Researcher: The target is a copper-binding protein from Polynucleobacter, possibly just one domain of it.

Target sequence: MKKFVFGILFLITSLSWAAPDWTKAQIVKVEPERHRIVLKHERIQSIDMDAMTMLFDTAPKLNLKGYKAGDQVRFQVKISDGALEVVALEKAP

Starting minibinder: QYIEVEFPEDISVEEVLEELKAKLKNKKAYIIIRGSKRGGELYVPFDGKLQIFEFEPEDDEEKYRKQVERIVKQAIKLIEKFLSQ

In silico complex, binder last:
Amino acid sequence: MKKFVFGILFLITSLSWAAPDWTKAQIVKVEPERHRIVLKHERIQSIDMDAMTMLFDTAPKLNLKGYKAGDQVRFQVKISDGALEVVALEKAP
Amino acid sequence: QYIEVEFPEDISVEEVLEELKAKLKNKKAYIIIRGSKRGGELYVPFDGKLQIFEFEPEDDEEKYRKQVERIVKQAIKLIEKFLSQ
């Protein structure tokens, strides 16, 4: 009985790992060659930041050439060396 | 340590400036605000990098001031997260 409860707890912790935080935004401007994007974003839960418009650096591996001003997107950020960096970006419905 | 804040002549953010000073008293941090009621930008230079917040046009003086105050408060939170790394 008690051993099965521990197994269930491990599965619960694994499920939380599979749900990364995404933030909805509208693209205001994109600068693909400079790896920068201006986003009018909703609240960013992971860093407790209110909805606003910001310029972000983007990870070099992200290809920005498929995006344009007005696009509805979702994105993820991380804090890297005293800056916010967009590390994931995709079109949103 | 010091805090250097550059405000446009038509923005008054004294209360938020005092909050910034209190939170950053033993650290070096900068906030630079450029713009007017027609919109503008708030810059946070930190460790060789630059974060930029945009604020929107706002004709009402009180709403304009409160928007700038809100963005400065968010900038302070971000600086605190940078310093905690």

Modeller: All structures and binding effects here are a model's predictions, with no assay behind them.

Researcher: What happens with F46→R, on the binder's third strand?

Modeller: It is predicted to be very damaging. F46 rests against target G82, and with arginine the model cannot place the binder reliably. Trading a flat ring for a flexible, charged chain may remove support that this starting design needs.

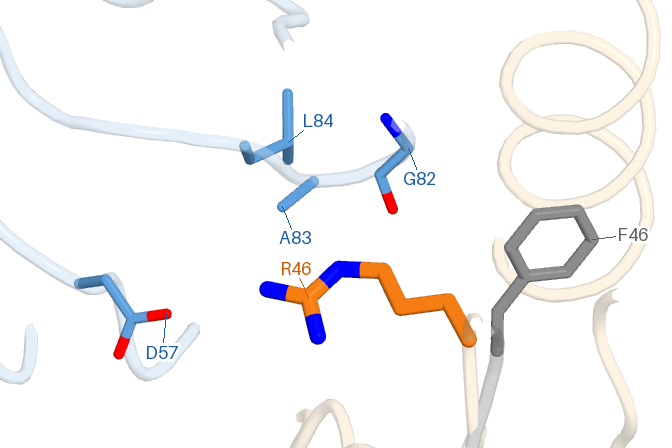
F46→R near target G82, A83 and L84, with the old side chain gray, the new one orange and target residues blue. Each close-up shows one of several predicted models, with close polar atoms joined by dashes; only those that persist from model to model count as bonds in the text.

Researcher: And F53→I on the fourth strand, with Q74→W on the second helix?

Modeller: That variant is far less likely to bind, by the model, and its position is uncertain. F53 lies against target M49, M52 and M54, whose flexible sulfur-bearing chains suit an aromatic ring. Q74 touches target M52 and hydrogen-bonds to the backbone of D50. Isoleucine may underfill its site or tryptophan crowd its own; the effects cannot be separated.

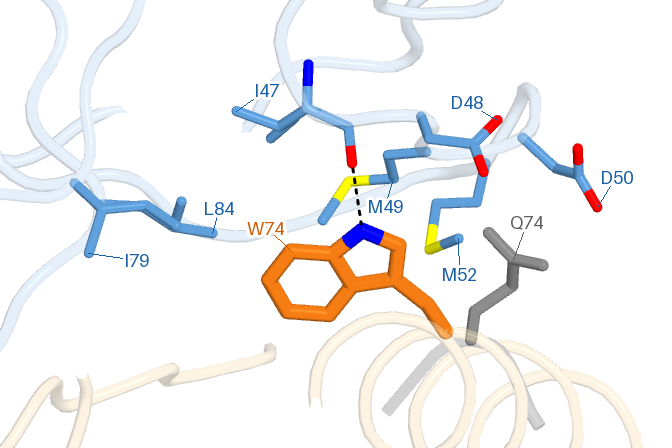
Q74→W near target D48, M49, D50 and M52.

Researcher: How about F46→H, K49→V and E54→H together?

Modeller: They are predicted to bind much worse, with no dependable complex. Originally F46 touches target G82, K49 touches A83, and E54 pairs its backbone with T53. No single substitution can be blamed.

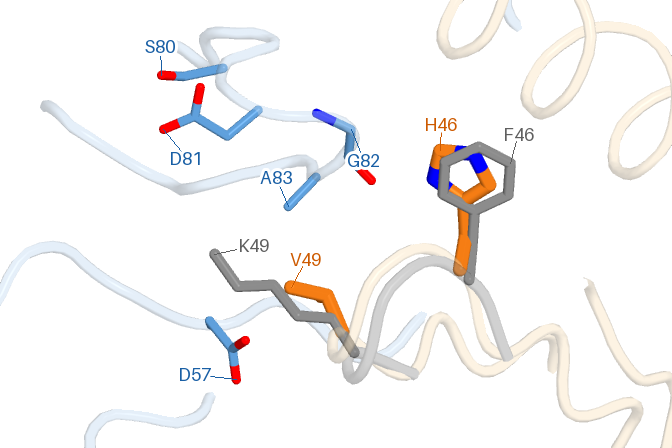
K49→V and F46→H near target D57, G82 and A83.

Researcher: What about F46→Y with R70→Y?

Modeller: The pair is predicted to be severely damaging, again leaving the placement unresolved. Tyrosine keeps a ring at 46, but on the second helix it may not reproduce R70's hydrogen bond to the backbone of target A51. Either change could be responsible.

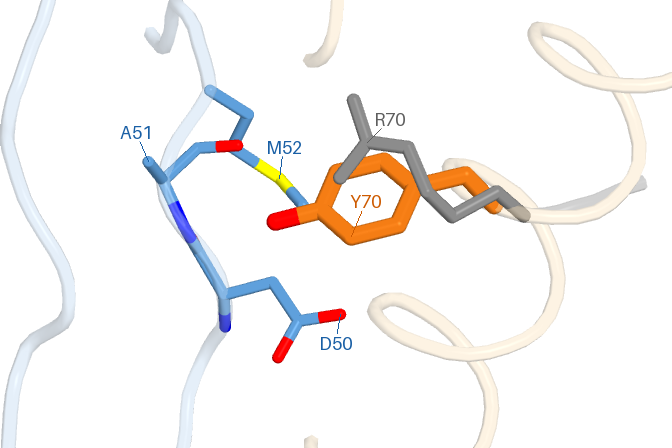
R70→Y, overlaid on the earlier design's pose, near target D50, A51 and M52.

Researcher: What does E54→I do alone, on the fourth strand?

Modeller: It is predicted to bind better, and becomes the best design so far. The backbone bond to target T53 survives, and isoleucine adds contact with target V38. Its branched, nonpolar side chain favors strands, which may steady this pairing. Binder Q51 also gains a hydrogen bond to the backbone of target L84.

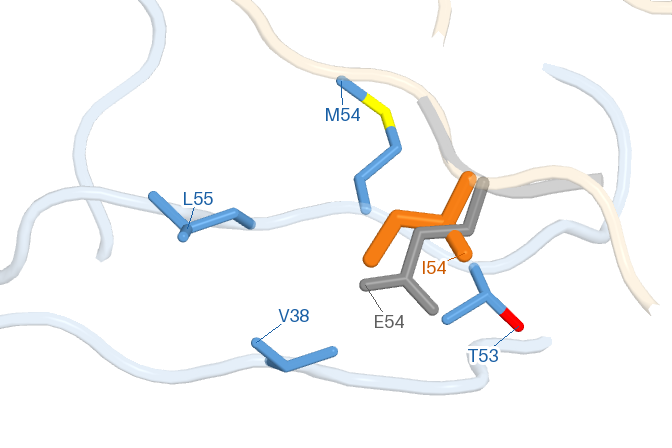
E54→I near target V38, T53, M54 and L55.

Researcher: From there, Q51→L on that strand and E56→K in the following loop?

Modeller: By the model, binding becomes far less likely, and no trustworthy arrangement emerges. Leucine's side chain cannot make Q51's hydrogen bond to target L84. E56 forms a salt bridge with target K40, where lysine would bring repulsion. Either loss could matter.

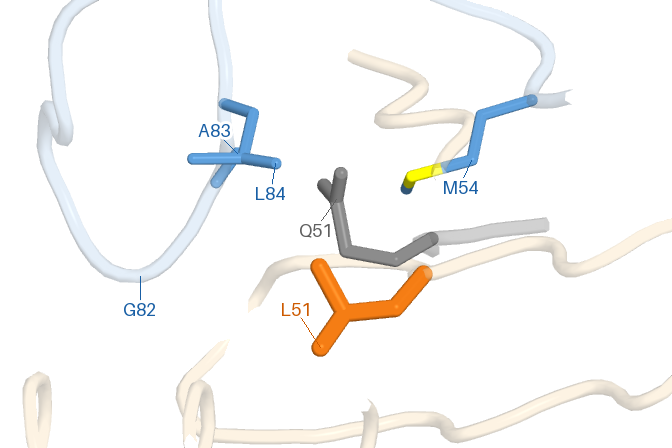
Q51→L, overlaid on the earlier design's pose, near target M54, A83 and L84.

Researcher: What of L50→E on the fourth strand, with K81→L on the second helix?

Modeller: This step is predicted to be advantageous, and both are kept. Position 50 has no lasting target contact either way. L81 meets target I47 and I79 as lysine did, plausibly suiting those greasy neighbors better, though it is not tested alone. Binder I54 loses its contact with target V38, so that contact appears dispensable.

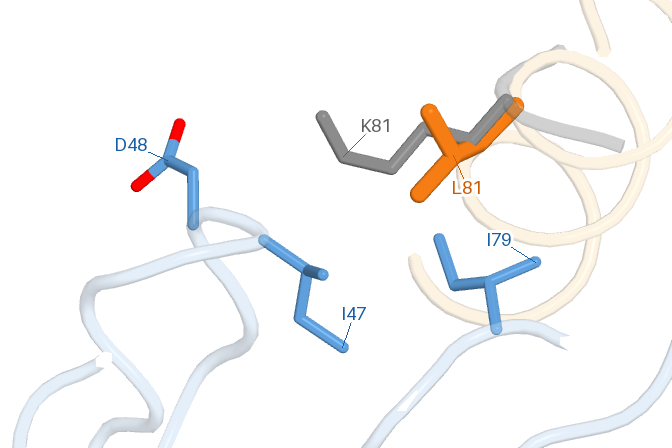
K81→L near target I47, D48 and I79.

Researcher: And the loop substitutions S12→N and D47→R, plus Q74→E?

Modeller: Together they are more likely to bind, by the model, and all carry forward. Binder position 12 makes no stable target contact, and 47 only grazes target D81, although arginine removes a possible repulsion there. E74 keeps its contacts with target M52 and the backbone of D50, but brings a like charge near D50. The contacts do not clearly explain the gain.

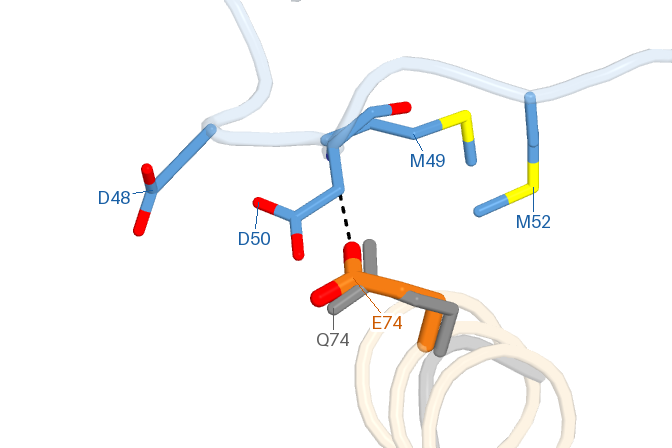
Q74→E near target D48, M49, D50 and M52.

Researcher: What does F53→K do by itself?

Modeller: It is predicted to bind far worse. Lysine still reaches target M52 and M54, but probably pays for placing a charge among methionines without the ring's broad surface. Touching the same residues need not mean fitting them equally well.

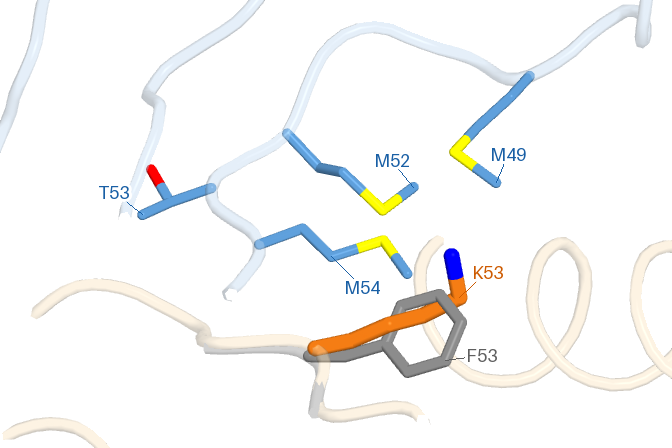
F53→K near target M49, M52, T53 and M54.

Researcher: How about F46→R now, with F82→L on the second helix?

Modeller: The combination is predicted to bind better, giving a new best design so far. R46 hydrogen-bonds to the backbone of target G82. L82 keeps target I79 and A83 while releasing G82 and L84. Binder K49 gains contact with target D57 and a salt bridge to E85, and binder E50 gains one to target R36. The arginine that was damaging in the starting design may be accommodated by the smaller L82 or by earlier substitutions.

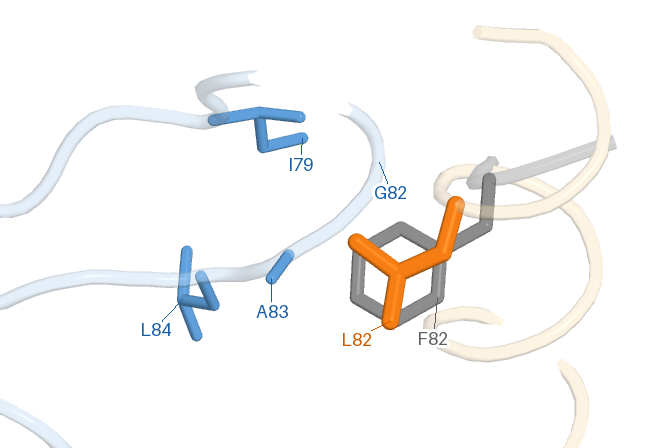
F82→L near target I79, G82, A83 and L84.

Researcher: And I52→Y on the fourth strand, with E74→I?

Modeller: That is predicted to be highly damaging, and the model finds no convincing docked position. I52 both pairs backbones with target L55 and leans on it, so a bulky tyrosine might disrupt the strand pairing. Isoleucine at 74 also lacks a polar tip for the backbone of target D50. Their shares are unknown.

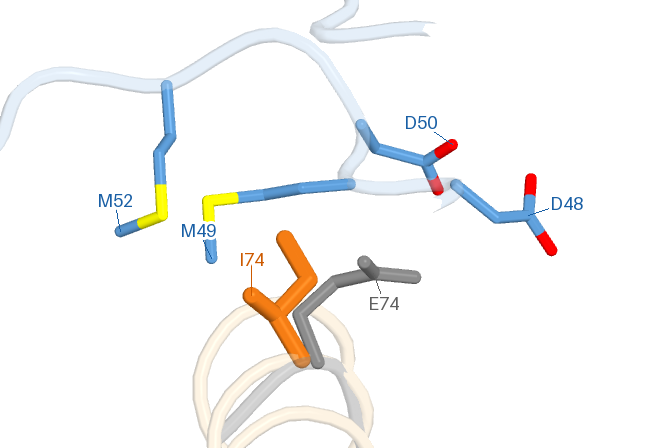
E74→I near target D48, M49, D50 and M52.

Researcher: What about I31→V and I32→R on the second strand, with K73→R on the second helix?

Modeller: The model makes this variant more likely to bind, so all are retained. None of these positions holds a consistent target contact before or after, and binder Q51 loses its bond to target L84. The contacts leave the gain unexplained; an effect on the binder's own fold is possible.

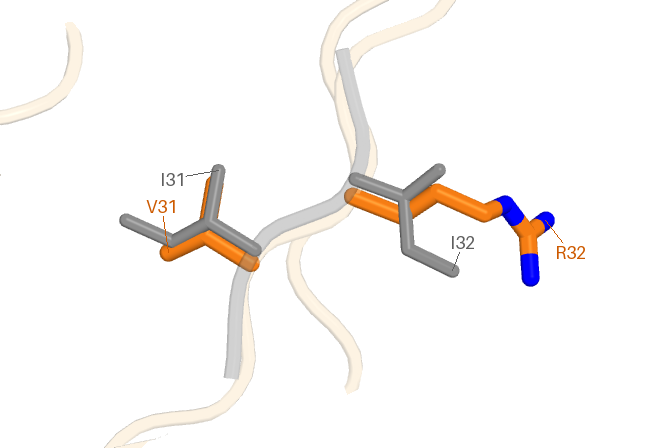
I31→V and I32→R, with no target residue close enough to draw.

Researcher: How do I52→V, F53→M and E74→L fare?

Modeller: They are predicted to bind worse. V52 preserves the pairing with target L55. Binder M53, however, touches only target M52, losing M49 and M54, and L74 stays against target D50 and M52 without the hydrogen bond. Both losses plausibly outweigh removing the like charge, though neither is isolated.

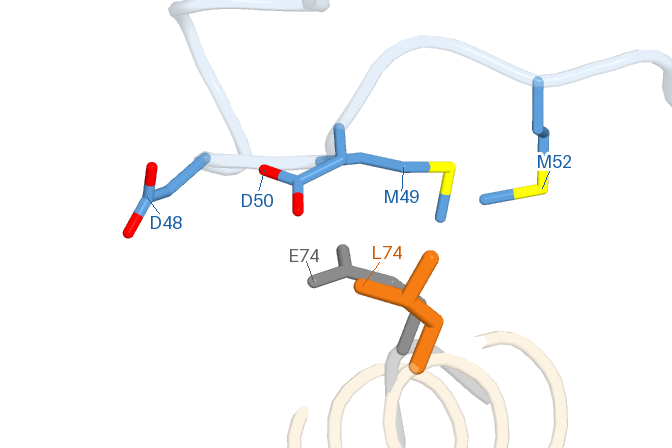
E74→L near target D48, M49, D50 and M52.

Researcher: And R46→Q alone?

Modeller: It is predicted to be tolerated, with little change, and R46 stays. Glutamine merely brushes target G82, so arginine's hydrogen bond there seems to contribute little.

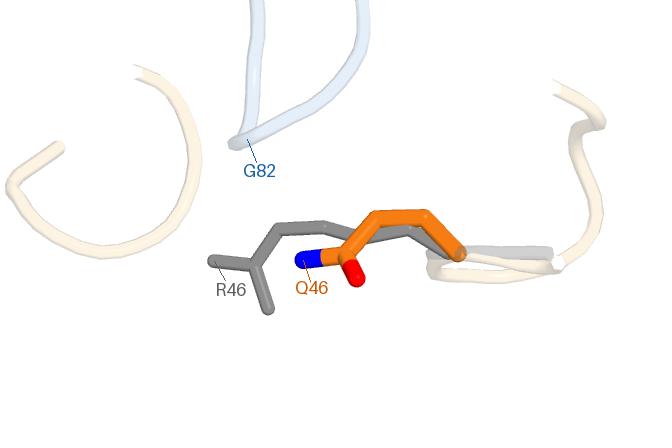
R46→Q near target G82.

Researcher: What about K23→R on the first helix, with R38→E and R47→N in loops?

Modeller: Predicted binding is about the same, and none is adopted. Binder positions 23 and 38 form no persistent target contact. N47 gains a hydrogen bond to the backbone of target D81, without evident net benefit.

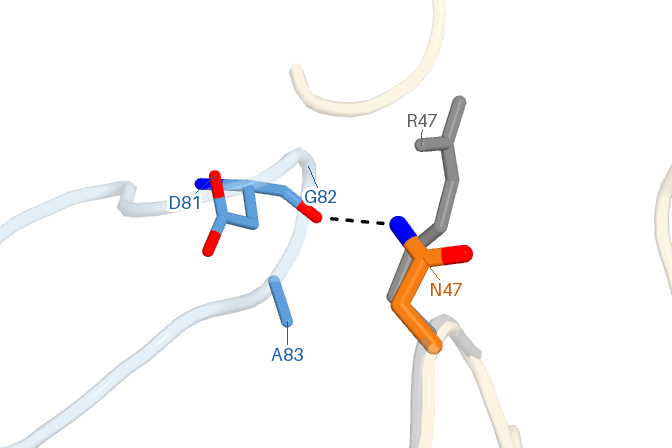
R47→N near target D81, G82 and A83.

Researcher: And L82→S?

Modeller: The design becomes much less likely to bind, by the model. Serine keeps target G82 but loses I79 and A83, probably being too small and polar to cover them. Binder F53 also loses target M49, and binder K49 loses target D57. New contacts from binder R47 and Q51 do not compensate.

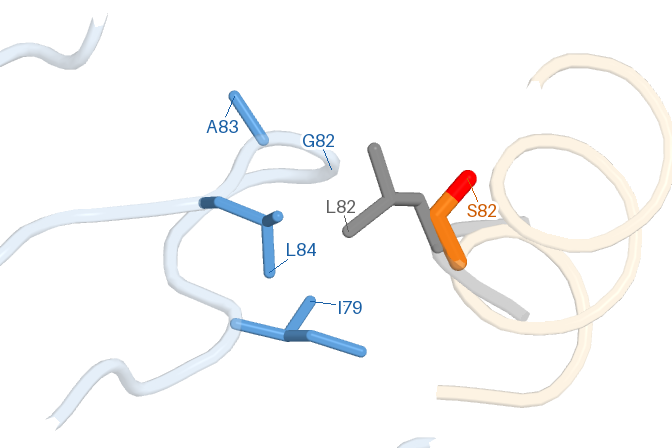
L82→S near target I79, G82, A83 and L84.

Researcher: Which design is best overall?

Modeller: The one completed by I31→V, I32→R and K73→R. It also carries S12→N, F46→R, D47→R, L50→E, E54→I, Q74→E, K81→L and F82→L. It is predicted to bind far better than the start, with a confidently modelled interface.

Its sequence: QYIEVEFPEDINVEEVLEELKAKLKNKKAYVRIRGSKRGGELYVPRRGKEQIFIFEPEDDEEKYRKQVERIVREAIKLIELLLSQ

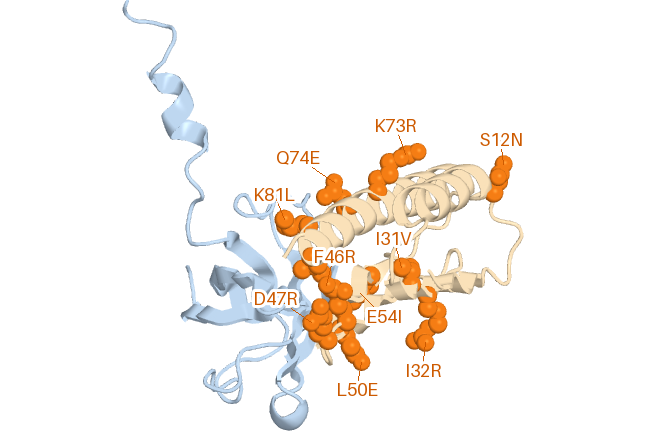
The final complex, with the target pale blue, the binder pale orange and side chains differing from the start as orange spheres.

Researcher: What does this target want from a binder?

Modeller: The predictions favor a strand that pairs with target L55 and T53 through branched, nonpolar residues at binder 52 and 54, with phenylalanine at 53 against the methionines. Alongside it, they favor a helix whose leucines at 78, 81 and 82 cover target I47, M49, I79, A83 and L84.

Around this core, the best design has binder K49 and E50 opposite target E85 and R36, and binder R70 and K77 opposite target D50 and D48. Position 74 appears to prefer a polar side chain that can bond to the backbone of target D50, while 46 and 47 accept some variation in the later designs.

The clearest things to avoid are lysine at 53 and serine at 82. Nonpolar residues at 74 and tyrosine at 52 or 70 also look unfavorable, though that evidence comes only from combined substitutions.